Antibody Fv variants against a Streptomyces PASTA domain-containing protein

The target is a PASTA domain-containing protein from Streptomyces: MRKGPILTLATVIALLALSQHAGKQTAELPDLHGMTLRRAQLTAREAGFRQLAGEDALGRHRVPLAGTHWTVCSQQPPPARHGITTLVTVRVVKTNERCPNPLTVGR

The starting Fv, with heavy (HC) and light (LC) chains each numbered sequentially: VH: EVQLVESGAEVKKPGSSVKVSCKASGGTFSGRPMSWVRQAPGQGLEWMGRIYPGSGSTRYAQKFQGRVTITADESTSTAYMELSSLRSEDTAVYYCARREFHGVTDIRDYWGQGTTVTVSS VL: QSALTQPASVSGSLGQSVTISCTGTSSDIGGDDYVSWYQQHPGKAPNLMIYDTNRLSGVSNRFSGSKSGNTASLTISGLQAEDEADYYCSSLTSDLTLVFGGGTKLTVL

Predicted structure:
């Protein structure tokens, strides 16, 4: 049997493929809907995502701060597997506000 | 609509393990947490832990750290809770529970029927 | 113990109001996460009634929730016989774990 060199070449090809894959780490992004902004930040971090930003869902250009009772109405990207460097953006409202219709928000 | 159906009642000896299943139907299984809550006879509710299916991310109550393992199988939409080194005080009803948020005022809370686990010698 | 403190029992007559307290710390009730209130009848799974100050769909407007500092409160007005049950509060902690209160048995006289 003369498969030693072929096996060695296949190993090199496999290692190169693994090296390329290792440079693009992914994680499963949870559904953050209904969480406070702080909980969403902590939950996304727990899942492996490096950055989460909140933005005003009502288009009033307020600056949402964790710990000030903001609630997640929607997220981008949606719950699925994404690269860990993906910026997660949540659209948020204050405690006494209603989540807007997605078709009319921020436009 | 989401429904949660748990596995049947179990009788176990001290020192053994139990694994309770919770099959979800309806809704999206991944991305939303599944929690396990137990209640001993005549006692209050006790949160054991939860899993995010998909990522497999878990959190456990400190009391159960090291004895509880929560897992999920996305292909069957089933969560599992395994409790090891059973003692008589582990006799309880074990619930799975799932909360879905559809809006700040549109919250839907789903509970399994409960699984009675009896630990006796 | 980071468990939330509830009175063991409360009672009230038909038509009266009662308030059930739930006291924790700045890392749970006093944080910015929302408090949940559950009703449980004997032999049944808990039923979520209140999330923060919001009633779930189908929950009577006789039930209301409030929070001040490290204490959350459930108020039940116009007591009815079917309100006789156990009531639990819960809160998410800063470590993304959940805690329940010890439970309160409500007796309707």
């Amino acid at each position: 049997m003369r498969k030693g060199p072929i096996l060695t070449l296949a190993t090199v090809i496999a290692l190169l493929a693994l090296s390329q894959h290792a440079g693009k780490q992914t994680a499963e992004l949870p559904d953050l809907h209904g969480m406070t902004l702080r909980r969403a930040q902590l939950t996304a971090r727990e899942a492996g995502f490096r950055q989460l930003a909140g933005e005003d869902a009502l288009g009033r250009h307020r600056v949402p701060l964790a710990g000030t009772h903001w609630t997640v109405c929607s997220q981008q990207p949606p719950p699925a597997r994404h690269g860990i460097t993906t910026l997660v953006t949540v659209r948020v409202v204050k405690t006494n506000e209603r989540c807007p219709n997605p078709l009319t928000v921020g436009r | 609509e989401v429904q949660l159906v748990e596995s049947g009642a179990e009788v176990k000896k001290p020192g053994s393990s139990v694994k309770v299943s919770c099959k979800a139907s309806g809704g999206t299984f991944s991305g939303r947490p599944m929690s396990w809550v137990r209640q001993a006879p005549g006692q209050g509710l006790e949160w054991m832990g939860r899993i995010y299916p998909g990522s497999g991310s878990t959190r456990y109550a400190q009391k159960f750290q090291g004895r509880v393992t929560i897992t999920a199988d996305e292909s069957t939409s089933t969560a599992y809770m395994e409790l090891s080194s059973l003692r008589s005080e582990d006799t309880a009803v074990y619930y799975c529970a799932r909360r879905e948020f559809h809006g700040v005022t549109d919250i839907r809370d789903y509970w399994g029927q409960g699984t009675t686990v009896t630990v006796s010698s | 113990q980071s468990a939330l403190t509830q009175p063991a029992s409360v009672s009230g007559s038909l038509g009266q109001s009662v308030t059930i307290s739930c006291t924790g710390t700045s890392s749970d009730i006093g944080g910015d996460d929302y408090v949940s209130w559950y009703q449980q009848h004997p032999g049944k799974a808990p039923n979520l009634m209140i999330y923060d100050t919001n009633r779930l769909s189908g929950v009577s407007n006789r039930f209301s929730g409030s929070k001040s500092g490290n204490t959350a409160s459930l108020t039940i007005s116009g007591l009815q016989a079917e309100d006789e049950a156990d009531y639990y509060c819960s809160s998410l902690t800063s470590d993304l774990t959940l805690v329940f209160g010890g439970g309160t048995k409500l007796t309707v006289l």

All structures and binding outcomes here are computed predictions, not measurements.

1. LC Y34L is expected to lower affinity for the target. In the starting design, our first incumbent, this CDR-L1 tyrosine rests against target Thr36 and hydrogen-bonds to target Thr71. With leucine, the Fv has no reliable placement, probably because an aliphatic side chain supplies neither the flat ring nor the hydroxyl.

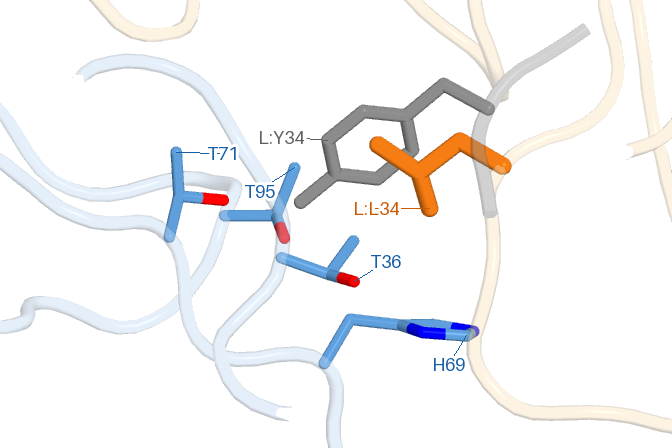
LC Y34L, with the old side chain gray, the new one orange, and target Thr36, His69, Thr71 and Thr95 blue. Only one of the repeated predictions is pictured each time, with dashes for its possible hydrogen bonds; only those that persist from model to model count as bonds in the text.

2. LC L96V makes predicted binding weaker. The CDR-L3 leucine forms a hydrophobic contact with Leu42 on a target helix, and the valine variant cannot be docked with confidence. Valine is still nonpolar but one carbon shorter, so reach seems to matter.

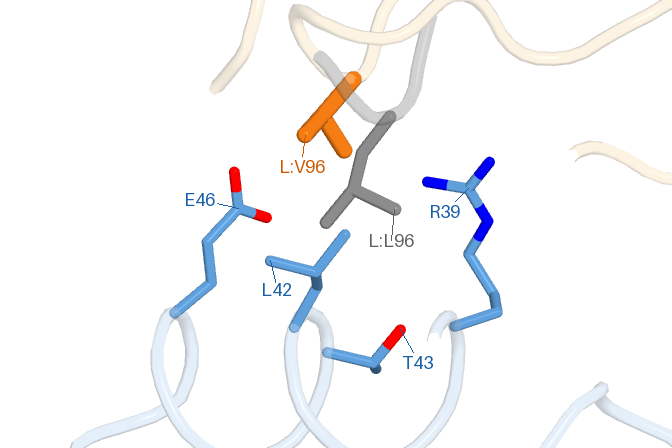
LC L96V beside target Arg39, Leu42, Thr43 and Glu46.

3. The LC Y51H variant is predicted to bind more avidly than the incumbent, and replaces it. The framework tyrosine only grazes target Gly34, and histidine makes no lasting target contact, so the contacts do not explain the gain.

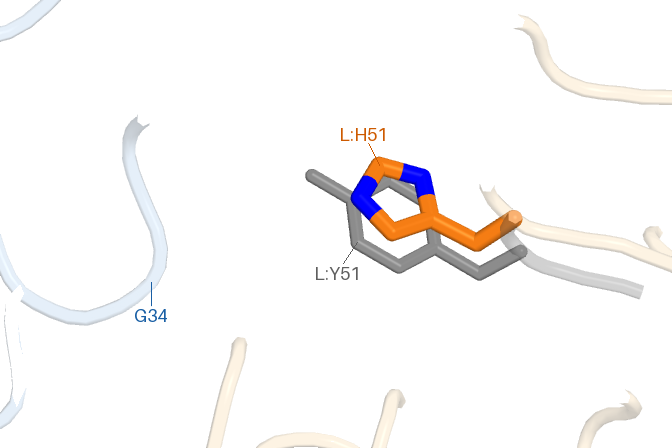
LC Y51H near target Gly34.

4. If HC G54A is introduced, binding is predicted to weaken. This CDR-H2 glycine just brushes target Glu28, and with alanine the binding mode becomes uncertain. So marginal a contact offers no clear reason why a methyl group should hurt in this background.

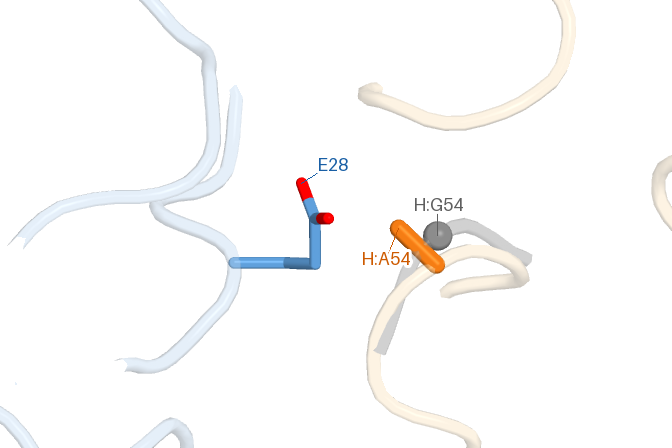
HC G54A beside target Glu28.

5. LC D32N is expected to lower affinity sharply. In the incumbent, this CDR-L1 aspartate lies against target Arg38 and Gly67, forming a salt bridge with the first and a hydrogen bond to the backbone of the second. The variant has no convincing pose. Asparagine is nearly the same shape, which points to the negative charge as the important feature.

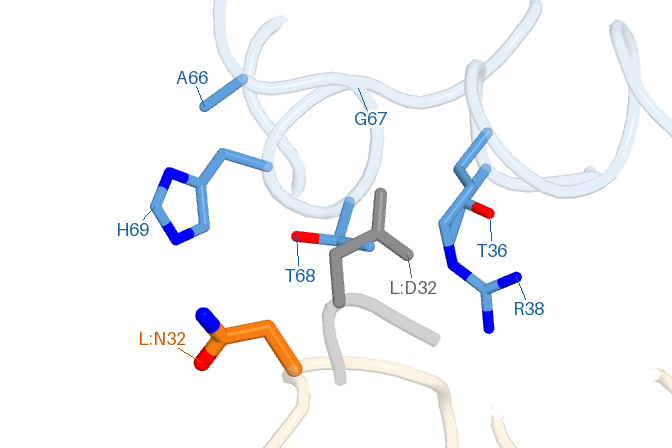
LC D32N among target Thr36, Arg38, Gly67 and His69.

6. HC S55K makes modelled binding much weaker. The CDR-H2 serine only skims target Glu28. Lysine might seem a natural partner for that carboxylate, yet no dependable complex emerges. The long, charged side chain may fit poorly here, though the contacts cannot settle that.

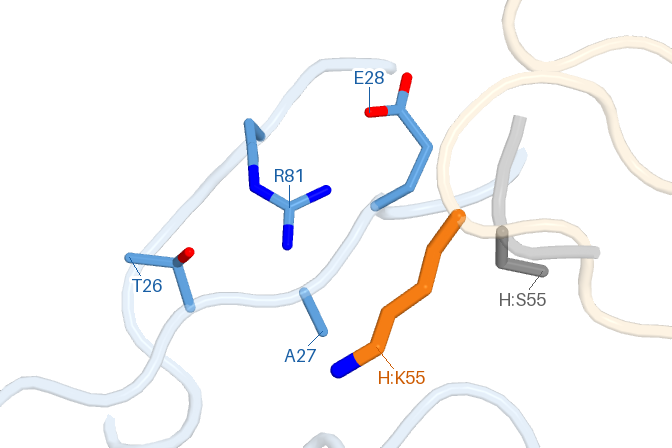
HC S55K with target Thr26, Ala27, Glu28 and Arg81.

7. The LC L96G variant is expected to bind far less avidly than the incumbent, in which the leucine touches both Leu42 and Glu46 of the target. Glycine removes the side chain and leaves the docking unresolved. The penalty exceeds that of valine, consistent with losing more of the packing against the helix.

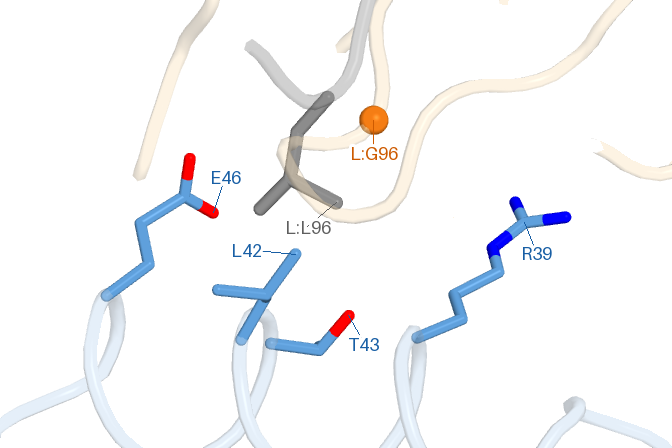
LC L96G laid onto the earlier design's pose, with target Arg39, Leu42, Thr43 and Glu46.

8. With HC G31Y, binding is predicted to improve, and the swap joins LC Y51H in the incumbent. The CDR-H1 glycine offers only a backbone-to-backbone hydrogen bond with target Asp31. Tyrosine keeps it and adds packing against target Pro30, Pro79 and Ala80, while HC Arg32 gains a hydrogen bond to the backbone of target His33. Aromatic rings sit well on prolines, which plausibly explains the gain.

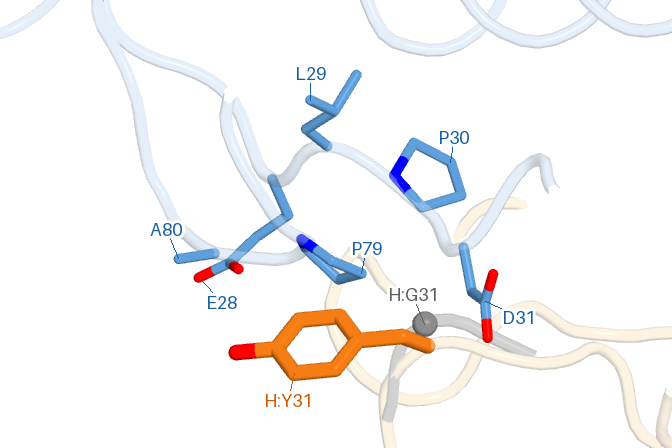
HC G31Y with target Glu28, Pro30, Asp31, Pro79 and Ala80.

9. HC R59Y is expected to reduce affinity greatly. This CDR-H2 arginine forms a salt bridge with Glu46 on the target helix, and the variant cannot be placed reliably. Neutral tyrosine cannot replace the ion pair, and HC Arg50, the glutamate's other partner, apparently does not suffice alone.

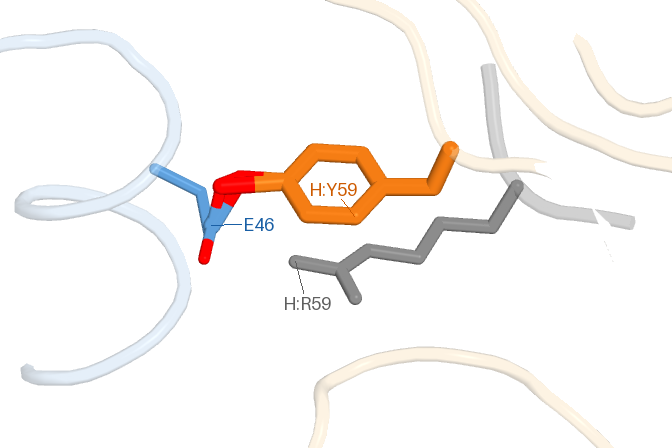
HC R59Y beside target Glu46.

10. HC R108L makes computed binding far weaker. The CDR-H3 arginine has no persistent target contact, yet with leucine the whole pose is in doubt. The contacts give no explanation; an indirect role in loop shape or overall charge is possible.

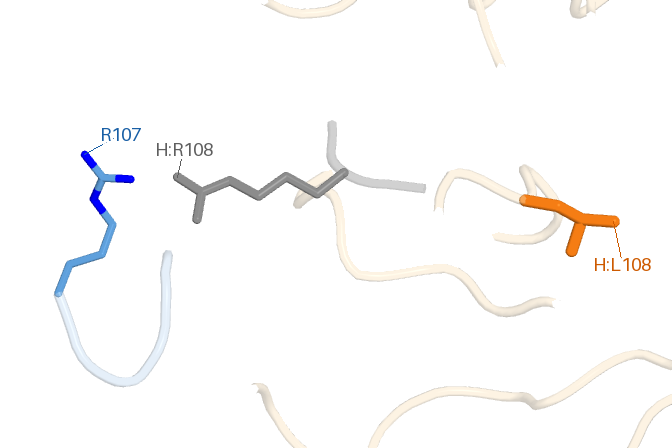
HC R108L laid onto the earlier design's pose, with target Arg107.

11. The HC G54P variant is predicted to bind much less avidly than the incumbent. The glycine still makes only glancing contact with target Glu28, and proline yields no trustworthy complex. Its ring restricts the backbone and removes the amide hydrogen, either of which could distort CDR-H2.

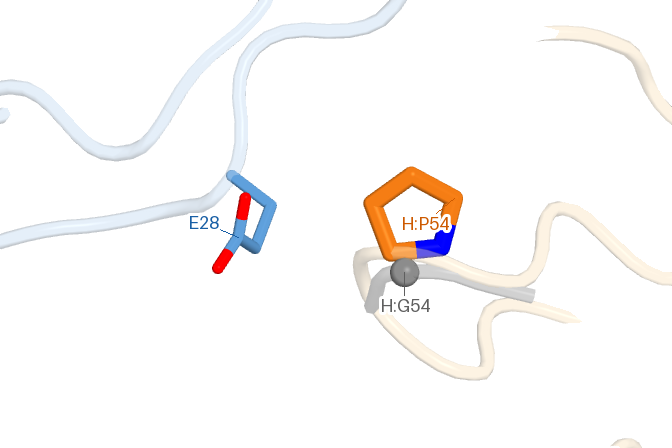
HC G54P laid onto the earlier design's pose, near target Glu28.

12. If HC G54A is introduced again, now alongside HC Tyr31, binding is predicted to improve, and this variant becomes the incumbent. Alanine settles against target Glu28, which glycine hardly reaches. HC Tyr31 gains packing and a hydrogen bond with the same glutamate, and HC Phe101 now meets target Thr71. Hydrogen bonds from HC Ser57 to target Glu46 and from the HC Phe101 backbone to target His33 are lost. Only HC G31Y distinguishes this from variant 4, suggesting that alanine and tyrosine cooperate around target Glu28.

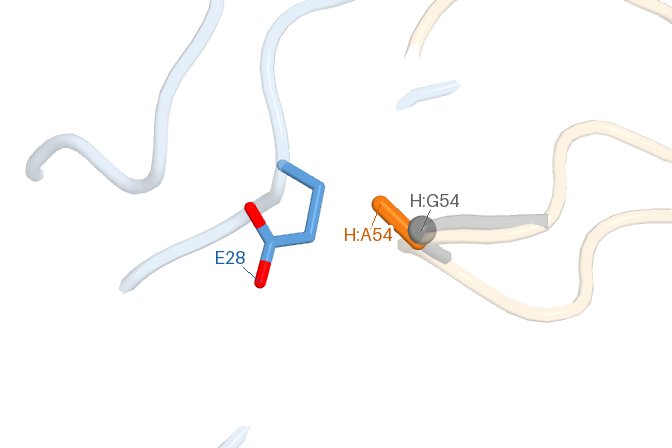
HC G54A next to target Glu28.

13. HC T28E is expected to leave affinity essentially intact, and the incumbent stays. Neither residue engages the target steadily from this CDR-H1 position. Elsewhere, LC Asp33 loses its packing against target Arg39, as does LC Leu96 against target Glu46, at no evident cost.

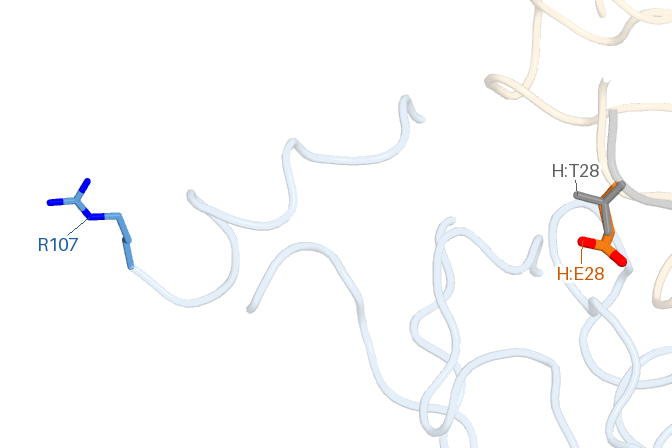
HC T28E with target Arg107.

14. LC L96T makes predicted binding weaker. Where leucine leans on target Leu42 and Glu46, threonine merely grazes target Arg39. LC Asp33 gains a salt bridge to that arginine, while LC Asp52 loses its hydrogen bond to target His69. As with valine and glycine, the smaller residue seems unable to cover the helix surface.

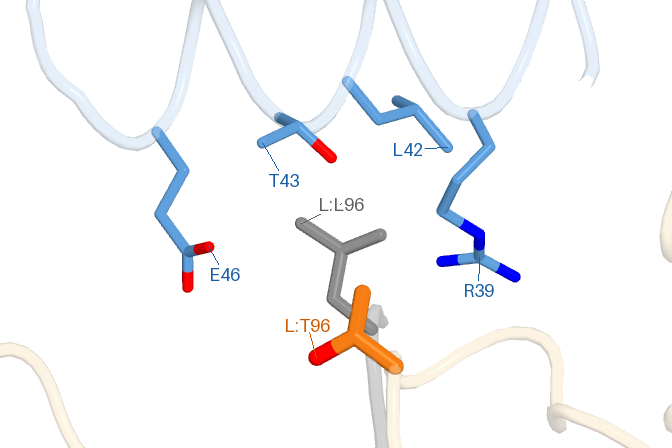
LC L96T beside target Arg39, Leu42, Thr43 and Glu46.

15. The HC H102Y variant is expected to bind about as well as the incumbent, and is not carried forward. Neither ring holds a stable contact with the target, which may be why this CDR-H3 position tolerates the swap.

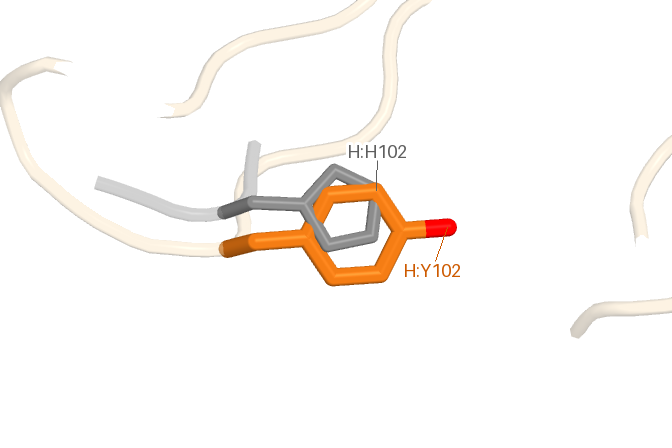
HC H102Y, with no target residue close enough to be drawn.

16. With HC R32F, binding is predicted to weaken severely. The CDR-H1 arginine lies against target Asp31 and forms a salt bridge with it, whereas the phenylalanine variant has no well-defined binding mode. Aromatic bulk is presumably a poor substitute for positive charge beside a carboxylate.

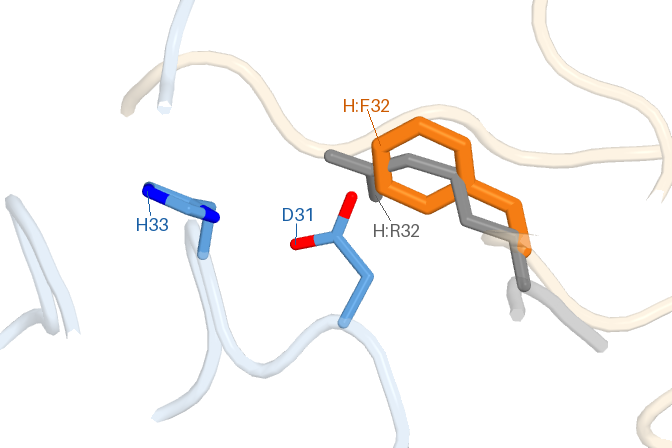
HC R32F laid onto the earlier design's pose, with target Asp31 and His33.

The best design overall is variant 12, carrying LC Y51H, HC G31Y and HC G54A. Its interface is modelled with confidence, and it is predicted to bind far better than the starting Fv.

Its sequence: VH: EVQLVESGAEVKKPGSSVKVSCKASGGTFSYRPMSWVRQAPGQGLEWMGRIYPASGSTRYAQKFQGRVTITADESTSTAYMELSSLRSEDTAVYYCARREFHGVTDIRDYWGQGTTVTVSS VL: QSALTQPASVSGSLGQSVTISCTGTSSDIGGDDYVSWYQQHPGKAPNLMIHDTNRLSGVSNRFSGSKSGNTASLTISGLQAEDEADYYCSSLTSDLTLVFGGGTKLTVL

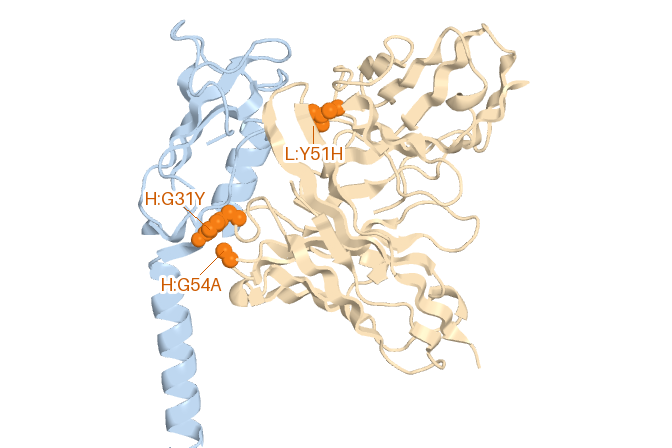
The final complex, with the target pale blue, the binder pale orange, and side chains that differ from the start as orange spheres.

Against this target, the predictions favor matched charges: HC Arg32 at target Asp31, HC Arg50 and Arg59 at target Glu46, and LC Asp32 beside target Arg38. Each neutral replacement tried among these carries a large predicted penalty. They also favor a full-length hydrophobic side chain, LC Leu96, on target Leu42, and a hydrogen-bonding aromatic, LC Tyr34, at target Thr36 and Thr71. HC Tyr52, HC Phe101 and LC Leu92 add packing, though no swap tests them.

The target patch around Pro30 and Pro79 is best served by HC Tyr31, and the small HC Ala54 at target Glu28 is favored only once that tyrosine is present. LC His51 and HC Arg108 are preferred despite lacking steady target contacts. The predictions argue against neutralizing the paired charges, shortening LC Leu96, or putting proline at HC position 54 or lysine at HC position 55.